A patch of exposed hydrophobic side chains with charges beside it poses a particular problem for an antibody: it has to cover the greasy surface without stranding a charged group away from water. The site here, on an IPT/TIG domain-containing protein from Bacteroidota, is such a patch. Its strands and loops present leucine, isoleucine, methionine and a C-terminal tryptophan among glycines, acidic residues and an arginine.

Target sequence: MKKTLLLALAGIVFSCSKNDTPAPNPDPGVPGNPVTLRISSVSPEIGDPSATITITGTGFNLNAAANEVKAGNYTAAVKTASATTLVVTLPADMEGGLYDIIVKANNKVATSEDAFLCMRW

Starting antibody Fv: VH: QVQLVQSGSEVKKPGASVKVSCKASGYTFTDYAISWVRQAPGQGLEWMGWILPLKGATKYGNNLQGRVTVTTDTSTATAYMEVRSLTSDDTAVYYCARGQEPFEPGGFAVWGQGTLVTVSS VL: DVVMTQSPLSLPVTLGQPASISCRSSQSLLDSDGNSYLNWFQQRPGQSPRRLIYKASNRDSGVPDRFSGSGSGTTFTLKISRVEAEDVGIYYCMQDKNLPPTFGQGTKVEIK

Predicted structure:
């Protein structure tokens, strides 16, 4: 099934730098709305087990421990948090694969589908 | 049956570039990394780099001094390897090889037939 | 880079007799998953490499059972229990635990 752990990838190909692609249409919330929990990007999009990734979005909890972050079924350790940024470390035993990034915060859930490719050398 | 079929031999002069193709069949092209490995006449094997067609993730060997580019064309299931600024030290048989498991570049389970590149003045 | 050292570099053998090739790595190839990331390849004259063994001891599909791999950590052995004429060629060990993957110098197996 899944292969063994190997550190391979950090910084290999384009991270999301200099990409002028327009963001998807904003959430059409109500006027004066509370901030929606949303993931807008994951960087880097490709890494190895134990990689540190940055999740950019809106509506995160300011307390790092109050955010639950998963790559598929793997729980990532939240290192730092702001309302728009989570820095997390993926687990060392993560298998190779293409994973959704899932953030649970403030009783809400946001998912970025196929957001992180784990390469195991 | 998984196959990797490479382009034919090439004769080049120093300073030129060469681009070798590797056409894949019998598996999901996007999910398996292809590595490039070379073998100078009468010498051992040297890894040059790999590419995962999904997201275009790459990694290169340090000994190649930025002279190597690997790419893919998913519409034709073909990987390419280009070496620029050739010298006589680049005379070798160049192989493509596929990893055993999805998202795992190592293992080199399946090999192409090899492409001889001769660099002579 | 991990240095892979094979011995012997030349191995003349008599048909039907066993052959044994040693490979040593400059760093442990044992991973936290319990596997050692050491592969063995056969290169027959004029052909591309063919993988025989992966993760130190697992024989690839279609590889005759006279081939076996053993070892862990830094020291590994490929054995051919009874050499056949088709086994002539150069055998390489390769580690793929660390980037870059690196190969031994090769062991030339020849009859006589």
């Amino acid at each position: 099934m899944k292969k063994t752990l190997l550190l391979a990838l950090a910084g290999i190909v384009f991270s999301c730098s200099k990409n002028d692609t327009p963001a998807p249409n904003p959430d059409p919330g109500v006027p004066g709305n509370p901030v929606t929990l949303r993931i807008s990007s994951v960087s880097p999009e490709i890494g190895d087990p134990s990689a540190t990734i940055t999740i950019t979005g809106t509506g995160f909890n300011l307390n790092a421990a109050a955010n639950e972050v998963k790559a598929g079924n793997y729980t990532a350790a939240v290192k730092t948090a702001s309302a728009t940024t989570l820095v997390v470390t993926l687990p060392a035993d993560m298998e190779g694969g293409l994973y959704d990034i899932i953030v649970k915060a403030n009783n809400k859930v946001a998912t970025s589908e196929d957001a992180f490719l784990c390469m195991r050398w | 049956q998984v196959q990797l079929v490479q382009s034919g031999s090439e004769v080049k002069k120093p300073g030129a570039s060469v681009k070798v193709s590797c056409k894949a069949s019998g598996y999901t092209f996007t999910d398996y990394a292809i590595s490039w490995v070379r073998q100078a006449p009468g010498q051992g094997l040297e890894w040059m780099g790999w590419i995962l067609p999904l997201k275009g993730a790459t990694k290169y060997g340090n000994n190649l001094q930025g002279r190597v580019t690997v790419t893919t064309d998913t519409s034709t299931a073909t990987a390419y390897m280009e070496v620029r600024s050739l010298t006589s030290d680049d005379t070798a048989v160049y192989y493509c090889a596929r990893g055993q498991e999805p998202f795992e570049p190592g293992g080199f389970a399946v090999w192409g037939q090899g492409t001889l590149v001769t660099v002579s003045s | 880079d991990v240095v892979m050292t094979q011995s012997p570099l030349s191995l003349p053998v008599t048909l039907g007799q066993p052959a044994s090739i040693s490979c040593r790595s400059s760093q442990s190839l044992l991973d936290s998953d319990g596997n050692s990331y050491l592969n063995w390849f056969q290169q027959r004259p004029g052909q591309s490499p063919r993988r025989l063994i992966y993760k130190a001891s697992n024989r690839d599909s279609g590889v005759p059972d006279r081939f076996s791999g053993s070892g862990s950590g830094t020291t590994f052995t490929l054995k051919i229990s009874r050499v056949e004429a088709e086994d002539v060629g150069i055998y390489y060990c390769m580690q793929d635990k660390n980037l870059p993957p690196t190969f031994g110098q090769g062991t030339k197996v020849e009859i006589k």

All structures and binding effects described here come from computation, and none has been measured at the bench. HC and LC mark the antibody's heavy and light chains, and residues without either label belong to the target. Numbering is sequential along each chain.

In the starting model, HC W50, HC L52, HC L54 and HC A57 of CDR-H2 together cover I46, L98, L117, M119 and W121, while HC K55 forms a salt bridge with E45. In CDR-H3, HC F103 lies against G96, G97 and L117, and HC P105 against M119 and W121. CDR-L3 also meets W121. Each variant is made from and compared with the working design, meaning the best one so far.

## Variant 1: LC 37

Mutating Y to L at LC position 37 leaves predicted binding about the same. The tyrosine, in CDR-L1, has no consistent contact with the target, and the leucine only grazes W121. Little is lost or gained, and the starting antibody remains the working design.

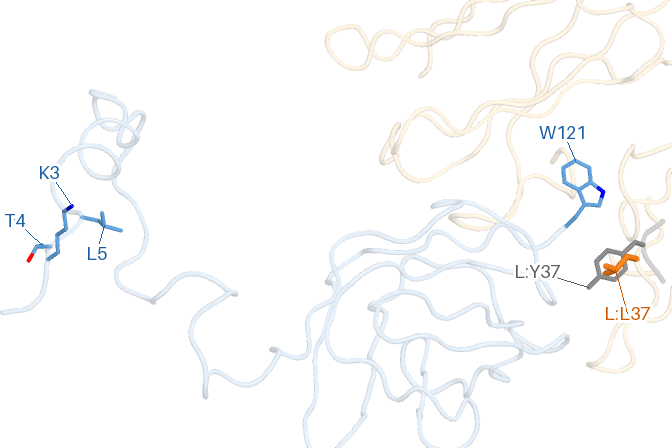
Y to L at LC position 37, with the old side chain in gray, the new one in orange, and target residues K3, T4, L5 and W121 in blue. Throughout, dashed lines are the polar contacts of just the one model drawn; a bond that most other predictions lack is treated as absent in the text.

## Variant 2: LC 31

With D to K at LC position 31, the modelled interface improves. The aspartate in CDR-L1 makes no lasting contact, whereas the lysine donates a hydrogen bond to the backbone of W121, and the antibody shifts on the target. The new bond may outweigh the cost of bringing a positive charge near R120. LC K31 joins the working design.

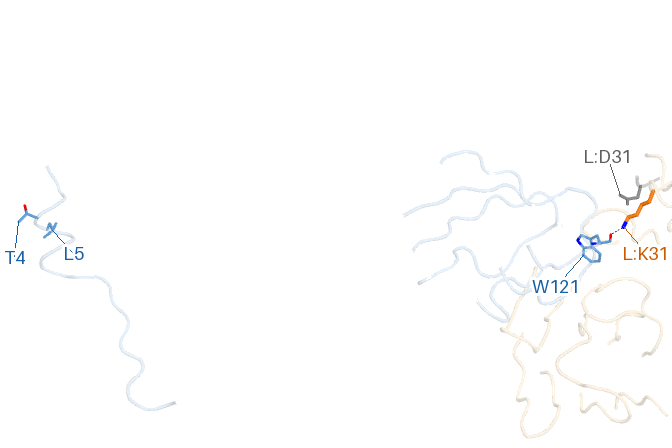
D to K at LC position 31, shown with target residues T4, L5 and W121.

## Variant 3: HC 54

The mutation L to F at HC position 54 is predicted to impair binding. In the working design this CDR-H2 leucine just brushes L98 and L117. With phenylalanine the antibody cannot be placed reliably, so there are no new contacts to inspect, though the rigid ring may be too bulky here. The leucine stays.

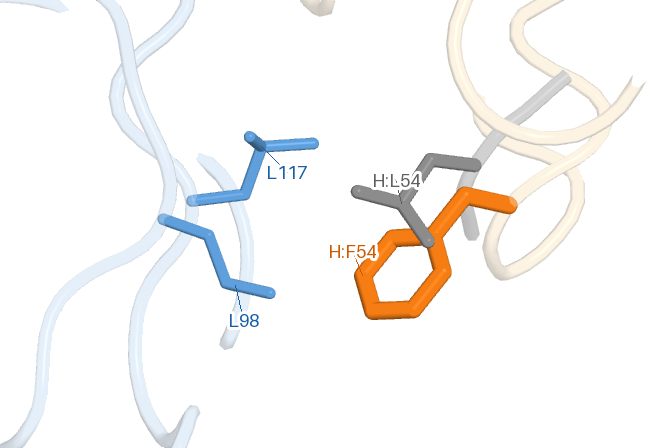
L to F at HC position 54, shown with target residues L98 and L117.

## Variant 4: HC 52

Changing L to R at HC position 52 gives a far poorer predicted binder. The leucine rests on L117 and M119, in the hydrophobic middle of the site, and the arginine variant has no dependable binding geometry. A likely reason is the cost of burying a charge against side chains that cannot compensate for it. The mutation is dropped.

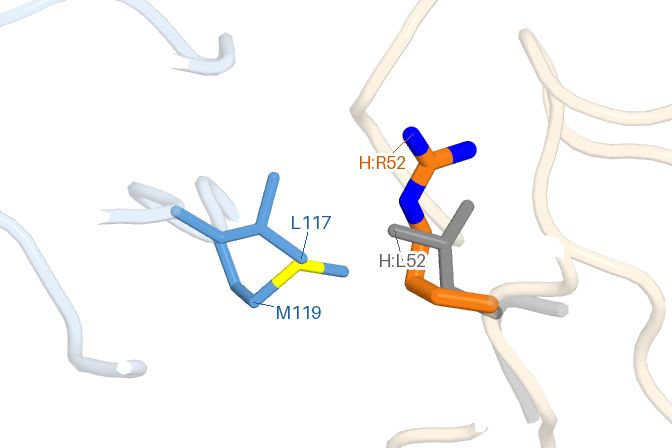
L to R at HC position 52, shown with target residues L117 and M119.

## Variant 5: HC 54 and HC 57

This variant combines L to F at HC position 54 with A to F at HC position 57, and it is predicted to bind worse. The leucine lightly touches L98 and L117, and the alanine sits against I46. With both rings present, no convincing complex emerges. Since HC F54 is already unfavorable alone, the result says little about HC F57. Neither mutation is kept.

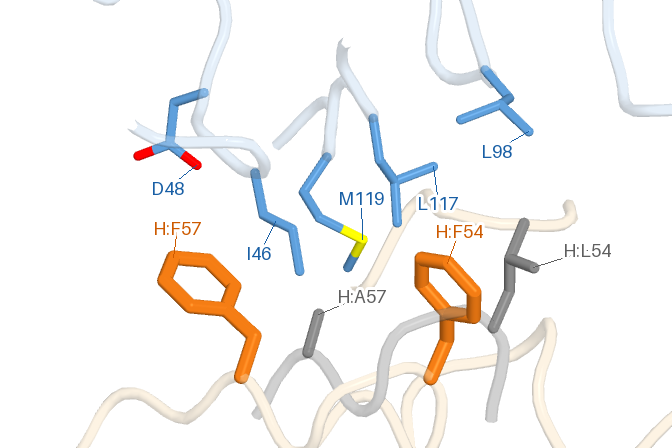
L to F at HC position 54 and A to F at HC position 57, shown with target residues I46, D48, L98, L117 and M119.

## Variant 6: LC 99

The modelled interface improves greatly with L to W at LC position 99. Both side chains contact W121 from CDR-L3, but the indole offers a broader surface, which plausibly suits the flat ring of the target's tryptophan.

Elsewhere, HC K55 trades contact with I46 for L98, and HC F103 reaches M119. Like charges also move apart, HC E104 from E95 and LC K31 from R120, which may add to the gain. LC W99 is carried forward.

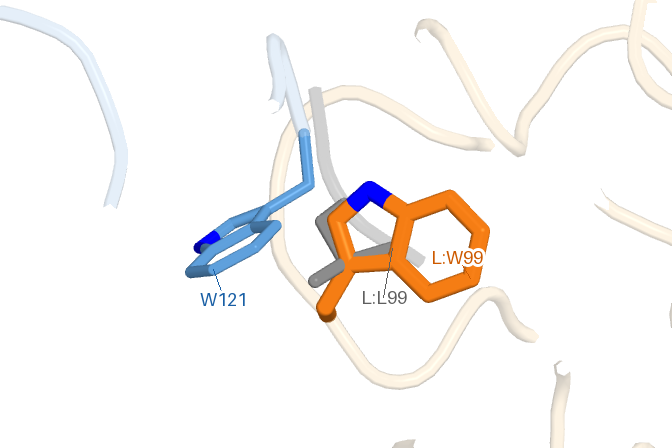
L to W at LC position 99, shown with target residue W121.

## Variant 7: HC 52

Predicted binding is essentially unchanged by L to M at HC position 52. Methionine keeps the contact with M119 but gives up L117, which HC L54 picks up, while HC K55 settles against E45 and A115. The hydrophobic contact seems simply to be redistributed. The working design retains leucine.

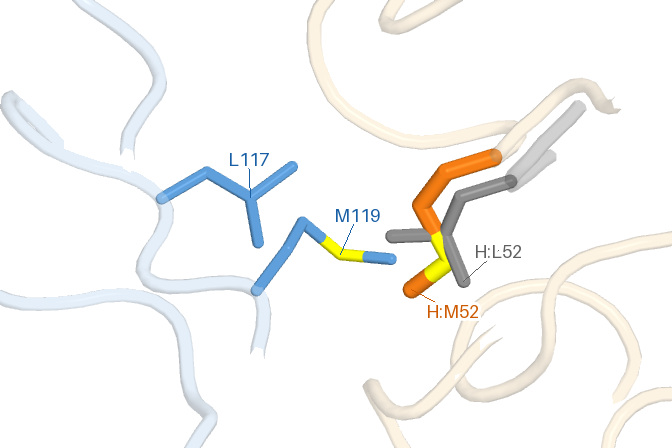
L to M at HC position 52, shown with target residues L117 and M119.

## Variant 8: HC 105

With P to F at HC position 105, the antibody is predicted to bind much worse. The phenylalanine keeps the proline's contacts with M119 and W121 and adds both packing and a backbone hydrogen bond with R120, while HC W50 loses W121. These contacts alone do not explain so large a decline. Removing proline's constraint on CDR-H3, or crowding its neighbors, may be costly in this setting. The variant is set aside.

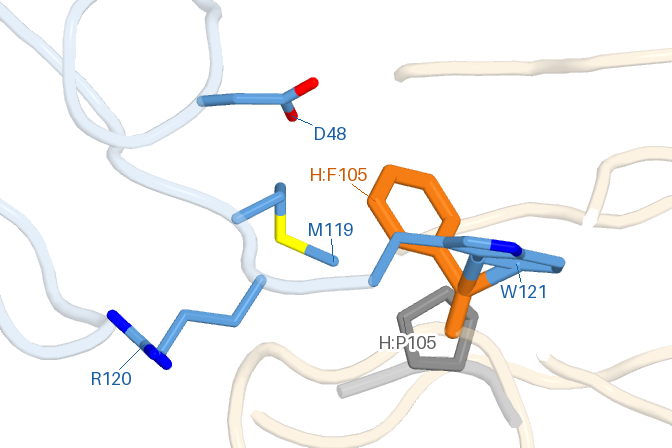
P to F at HC position 105, shown with target residues D48, M119, R120 and W121.

## Variant 9: HC 50 and HC 103

Together, W to M at HC position 50 and F to L at HC position 103 are predicted to impair binding severely. The tryptophan covers M119 and W121. The phenylalanine spans G96, G97, L117 and M119, and its backbone hydrogen-bonds to that of R120.

The variant finds no reliable position on the target. Flat rings can lie closely over glycine backbone and methionine, and the smaller replacements may leave gaps, but the two effects cannot be separated. Both aromatics are retained.

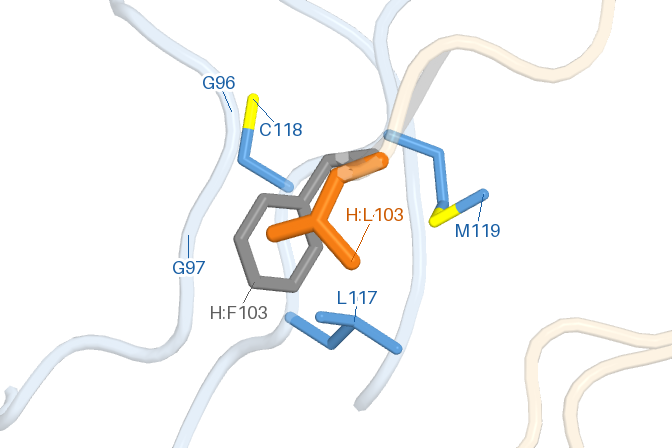
F to L at HC position 103, with the variant laid onto the earlier design's pose, shown with target residues G96, G97, L117, C118 and M119.

## Variant 10: HC 52 and HC 105

Pairing L to M at HC position 52 with P to F at HC position 105 yields a better predicted binder. HC M52 contacts both L117 and M119, as the leucine does. HC F105 extends the proline's footprint on M119 and W121 to G47 and R120, with a backbone hydrogen bond to the latter. HC W50 again loses W121, but this time LC K31 and LC Y37 close against it, and HC L54 gains L117.

Separately, the methionine is neutral and the phenylalanine strongly unfavorable, so the benefit belongs to the pair. Flexible, unbranched methionine may let the ring settle in a way that leucine does not. Both mutations enter the working design.

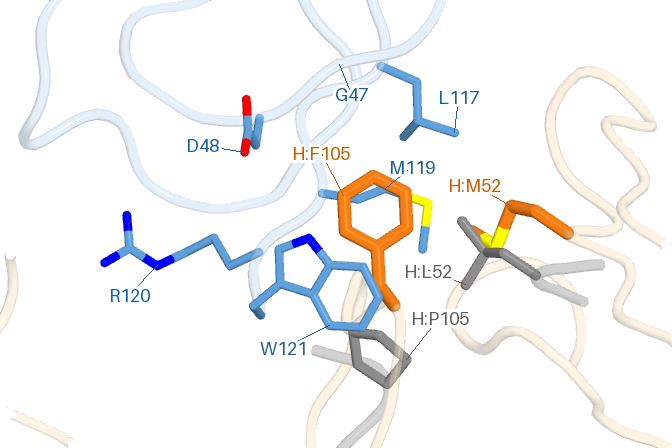
P to F at HC position 105 and L to M at HC position 52, shown with target residues G47, D48, L117, M119, R120 and W121.

## Variant 11: HC 52 and HC 54

When M to L at HC position 52 accompanies L to W at HC position 54, the modelled interface deteriorates sharply. The outgoing residues together cover L98, L117 and M119, and their replacements give no trustworthy complex. Either could be responsible: the first recreates the pairing of HC L52 and HC F105 from variant 8, and the second puts a large ring where phenylalanine already fares poorly. Neither is adopted.

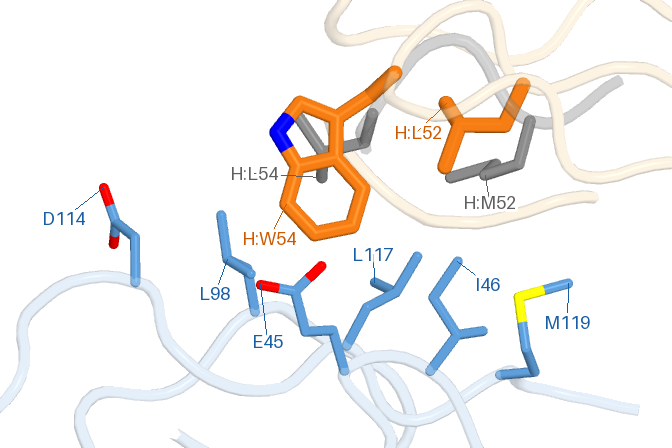
L to W at HC position 54 and M to L at HC position 52, shown with target residues E45, I46, L98, D114, L117 and M119.

## Variant 12: HC 106 and LC 97

The variant with G to D at HC position 106 and K to L at LC position 97 is predicted to bind far worse. The original residues, in CDR-H3 and CDR-L3, each skim W121, and neither replacement holds a contact. The antibody shifts, and HC F105 comes away from G47 and M119. LC K31 exchanges its packing against W121 for a hydrogen bond to that residue's backbone, and HC E104 meets R120. The lost hydrophobic contact probably outweighs these gains, and the working design stands.

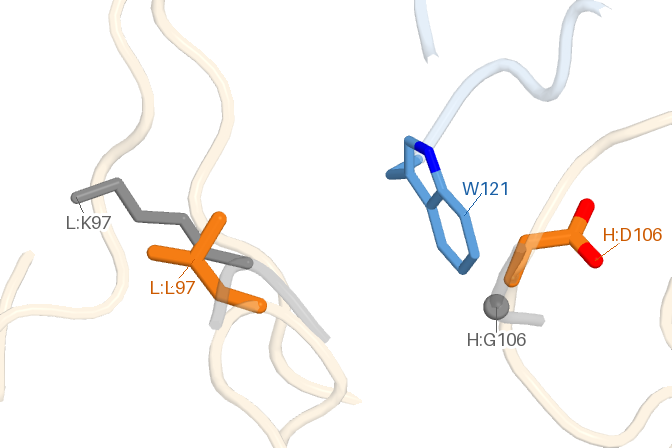
G to D at HC position 106 and K to L at LC position 97, shown with target residue W121.

## Variant 13: LC 97

On its own, K to L at LC position 97 makes no appreciable difference to predicted binding. Leucine touches W121 as lightly as lysine does, and HC F105 gains D48. This points to HC D106, alone or in combination, as the problem in variant 12, perhaps because a charged side chain fits badly in glycine's place beside W121. The mutation is not carried forward.

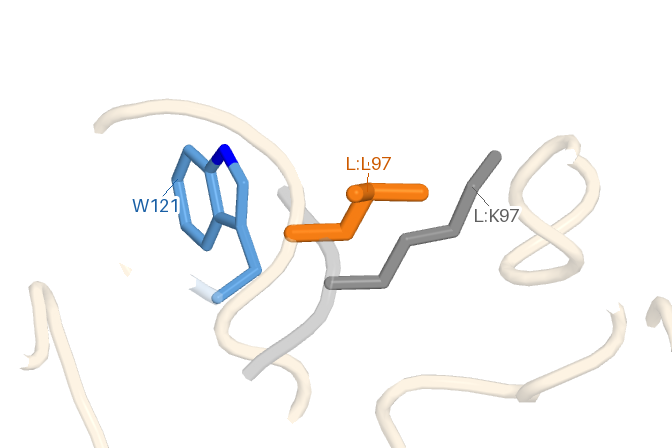
K to L at LC position 97, shown with target residue W121.

## Variant 14: HC 56

Mutating G to D at HC position 56 gives a comparable predicted binder. Neither residue at this CDR-H2 position engages the target, although HC F105 again reaches D48. The aspartate is presumably tolerated because it stays outside the interface. The working design keeps glycine.

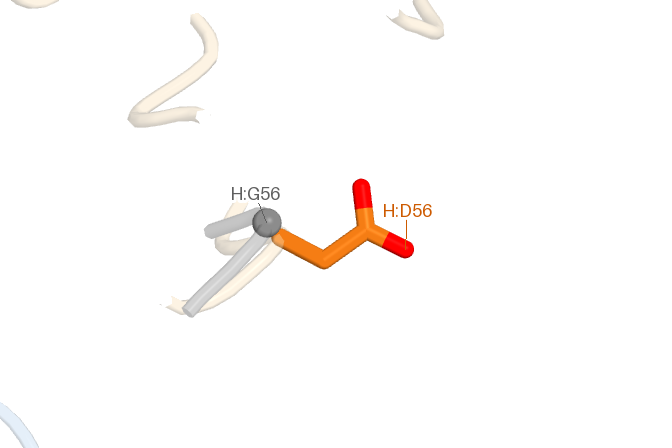
G to D at HC position 56, with no target residue close enough to be drawn.

## Variant 15: HC 105 and LC 37

The modelled interface deteriorates with F to L at HC position 105 plus Y to R at LC position 37. Leucine preserves the contacts with M119, R120 and W121 and the backbone hydrogen bond, but no longer reaches G47. Arginine lies against W121 as the tyrosine does, while LC K31 loses that contact and LC P101 gains it. The smaller side chain, the added charge near W121, or both could be the cause. Neither mutation is kept.

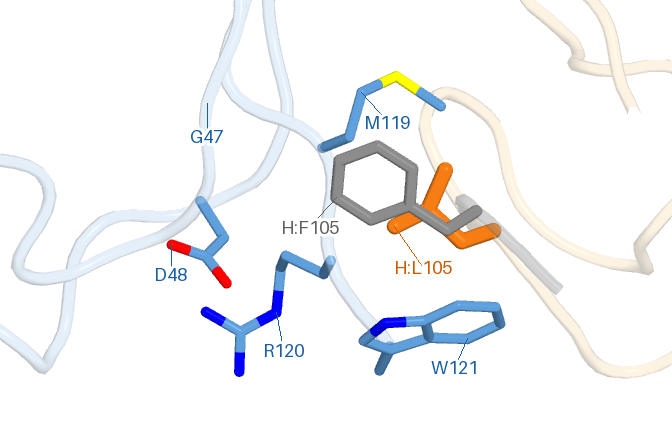
F to L at HC position 105, shown with target residues G47, D48, M119, R120 and W121.

## The final design

The best design overall is variant 10: VH: QVQLVQSGSEVKKPGASVKVSCKASGYTFTDYAISWVRQAPGQGLEWMGWIMPLKGATKYGNNLQGRVTVTTDTSTATAYMEVRSLTSDDTAVYYCARGQEPFEFGGFAVWGQGTLVTVSS VL: DVVMTQSPLSLPVTLGQPASISCRSSQSLLKSDGNSYLNWFQQRPGQSPRRLIYKASNRDSGVPDRFSGSGSGTTFTLKISRVEAEDVGIYYCMQDKNWPPTFGQGTKVEIK

It carries D to K at LC position 31, L to W at LC position 99, L to M at HC position 52 and P to F at HC position 105. It is predicted to bind far better than the starting antibody, with moderate confidence in the modelled interface.

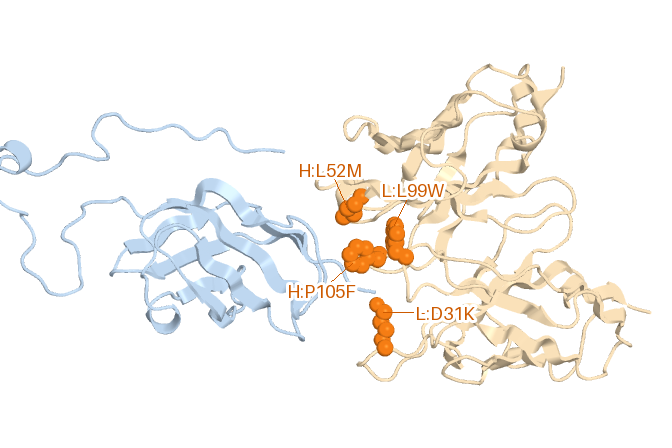
The whole final complex, with the target in pale blue, the antibody in pale orange, and side chains that differ from the start as orange spheres.

## What the target favors

The predictions favor surrounding W121 with broad side chains, most clearly tryptophan at LC 99, supported by LC Y37 and HC F105. Lysine is preferred to aspartate at LC 31, where it can reach the same residue. Over L117 and M119, they favor a hydrophobic residue at HC 52: leucine or methionine when HC 105 is proline, and methionine when it is phenylalanine, the best pairing tried. The final model also retains HC W50 on M119, HC F103 over G96 and G97, the backbone hydrogen bonds from CDR-H3 to R120, and the salt bridge from HC K55 to E45.

The predictions disfavor arginine at HC 52, an aromatic ring in place of HC L54, shrinking HC W50 and HC F103 together, and probably aspartate in place of HC G106. Overall, they favor closely fitted hydrophobic side chains across the middle of the patch, with charges left where they can find a polar partner or water.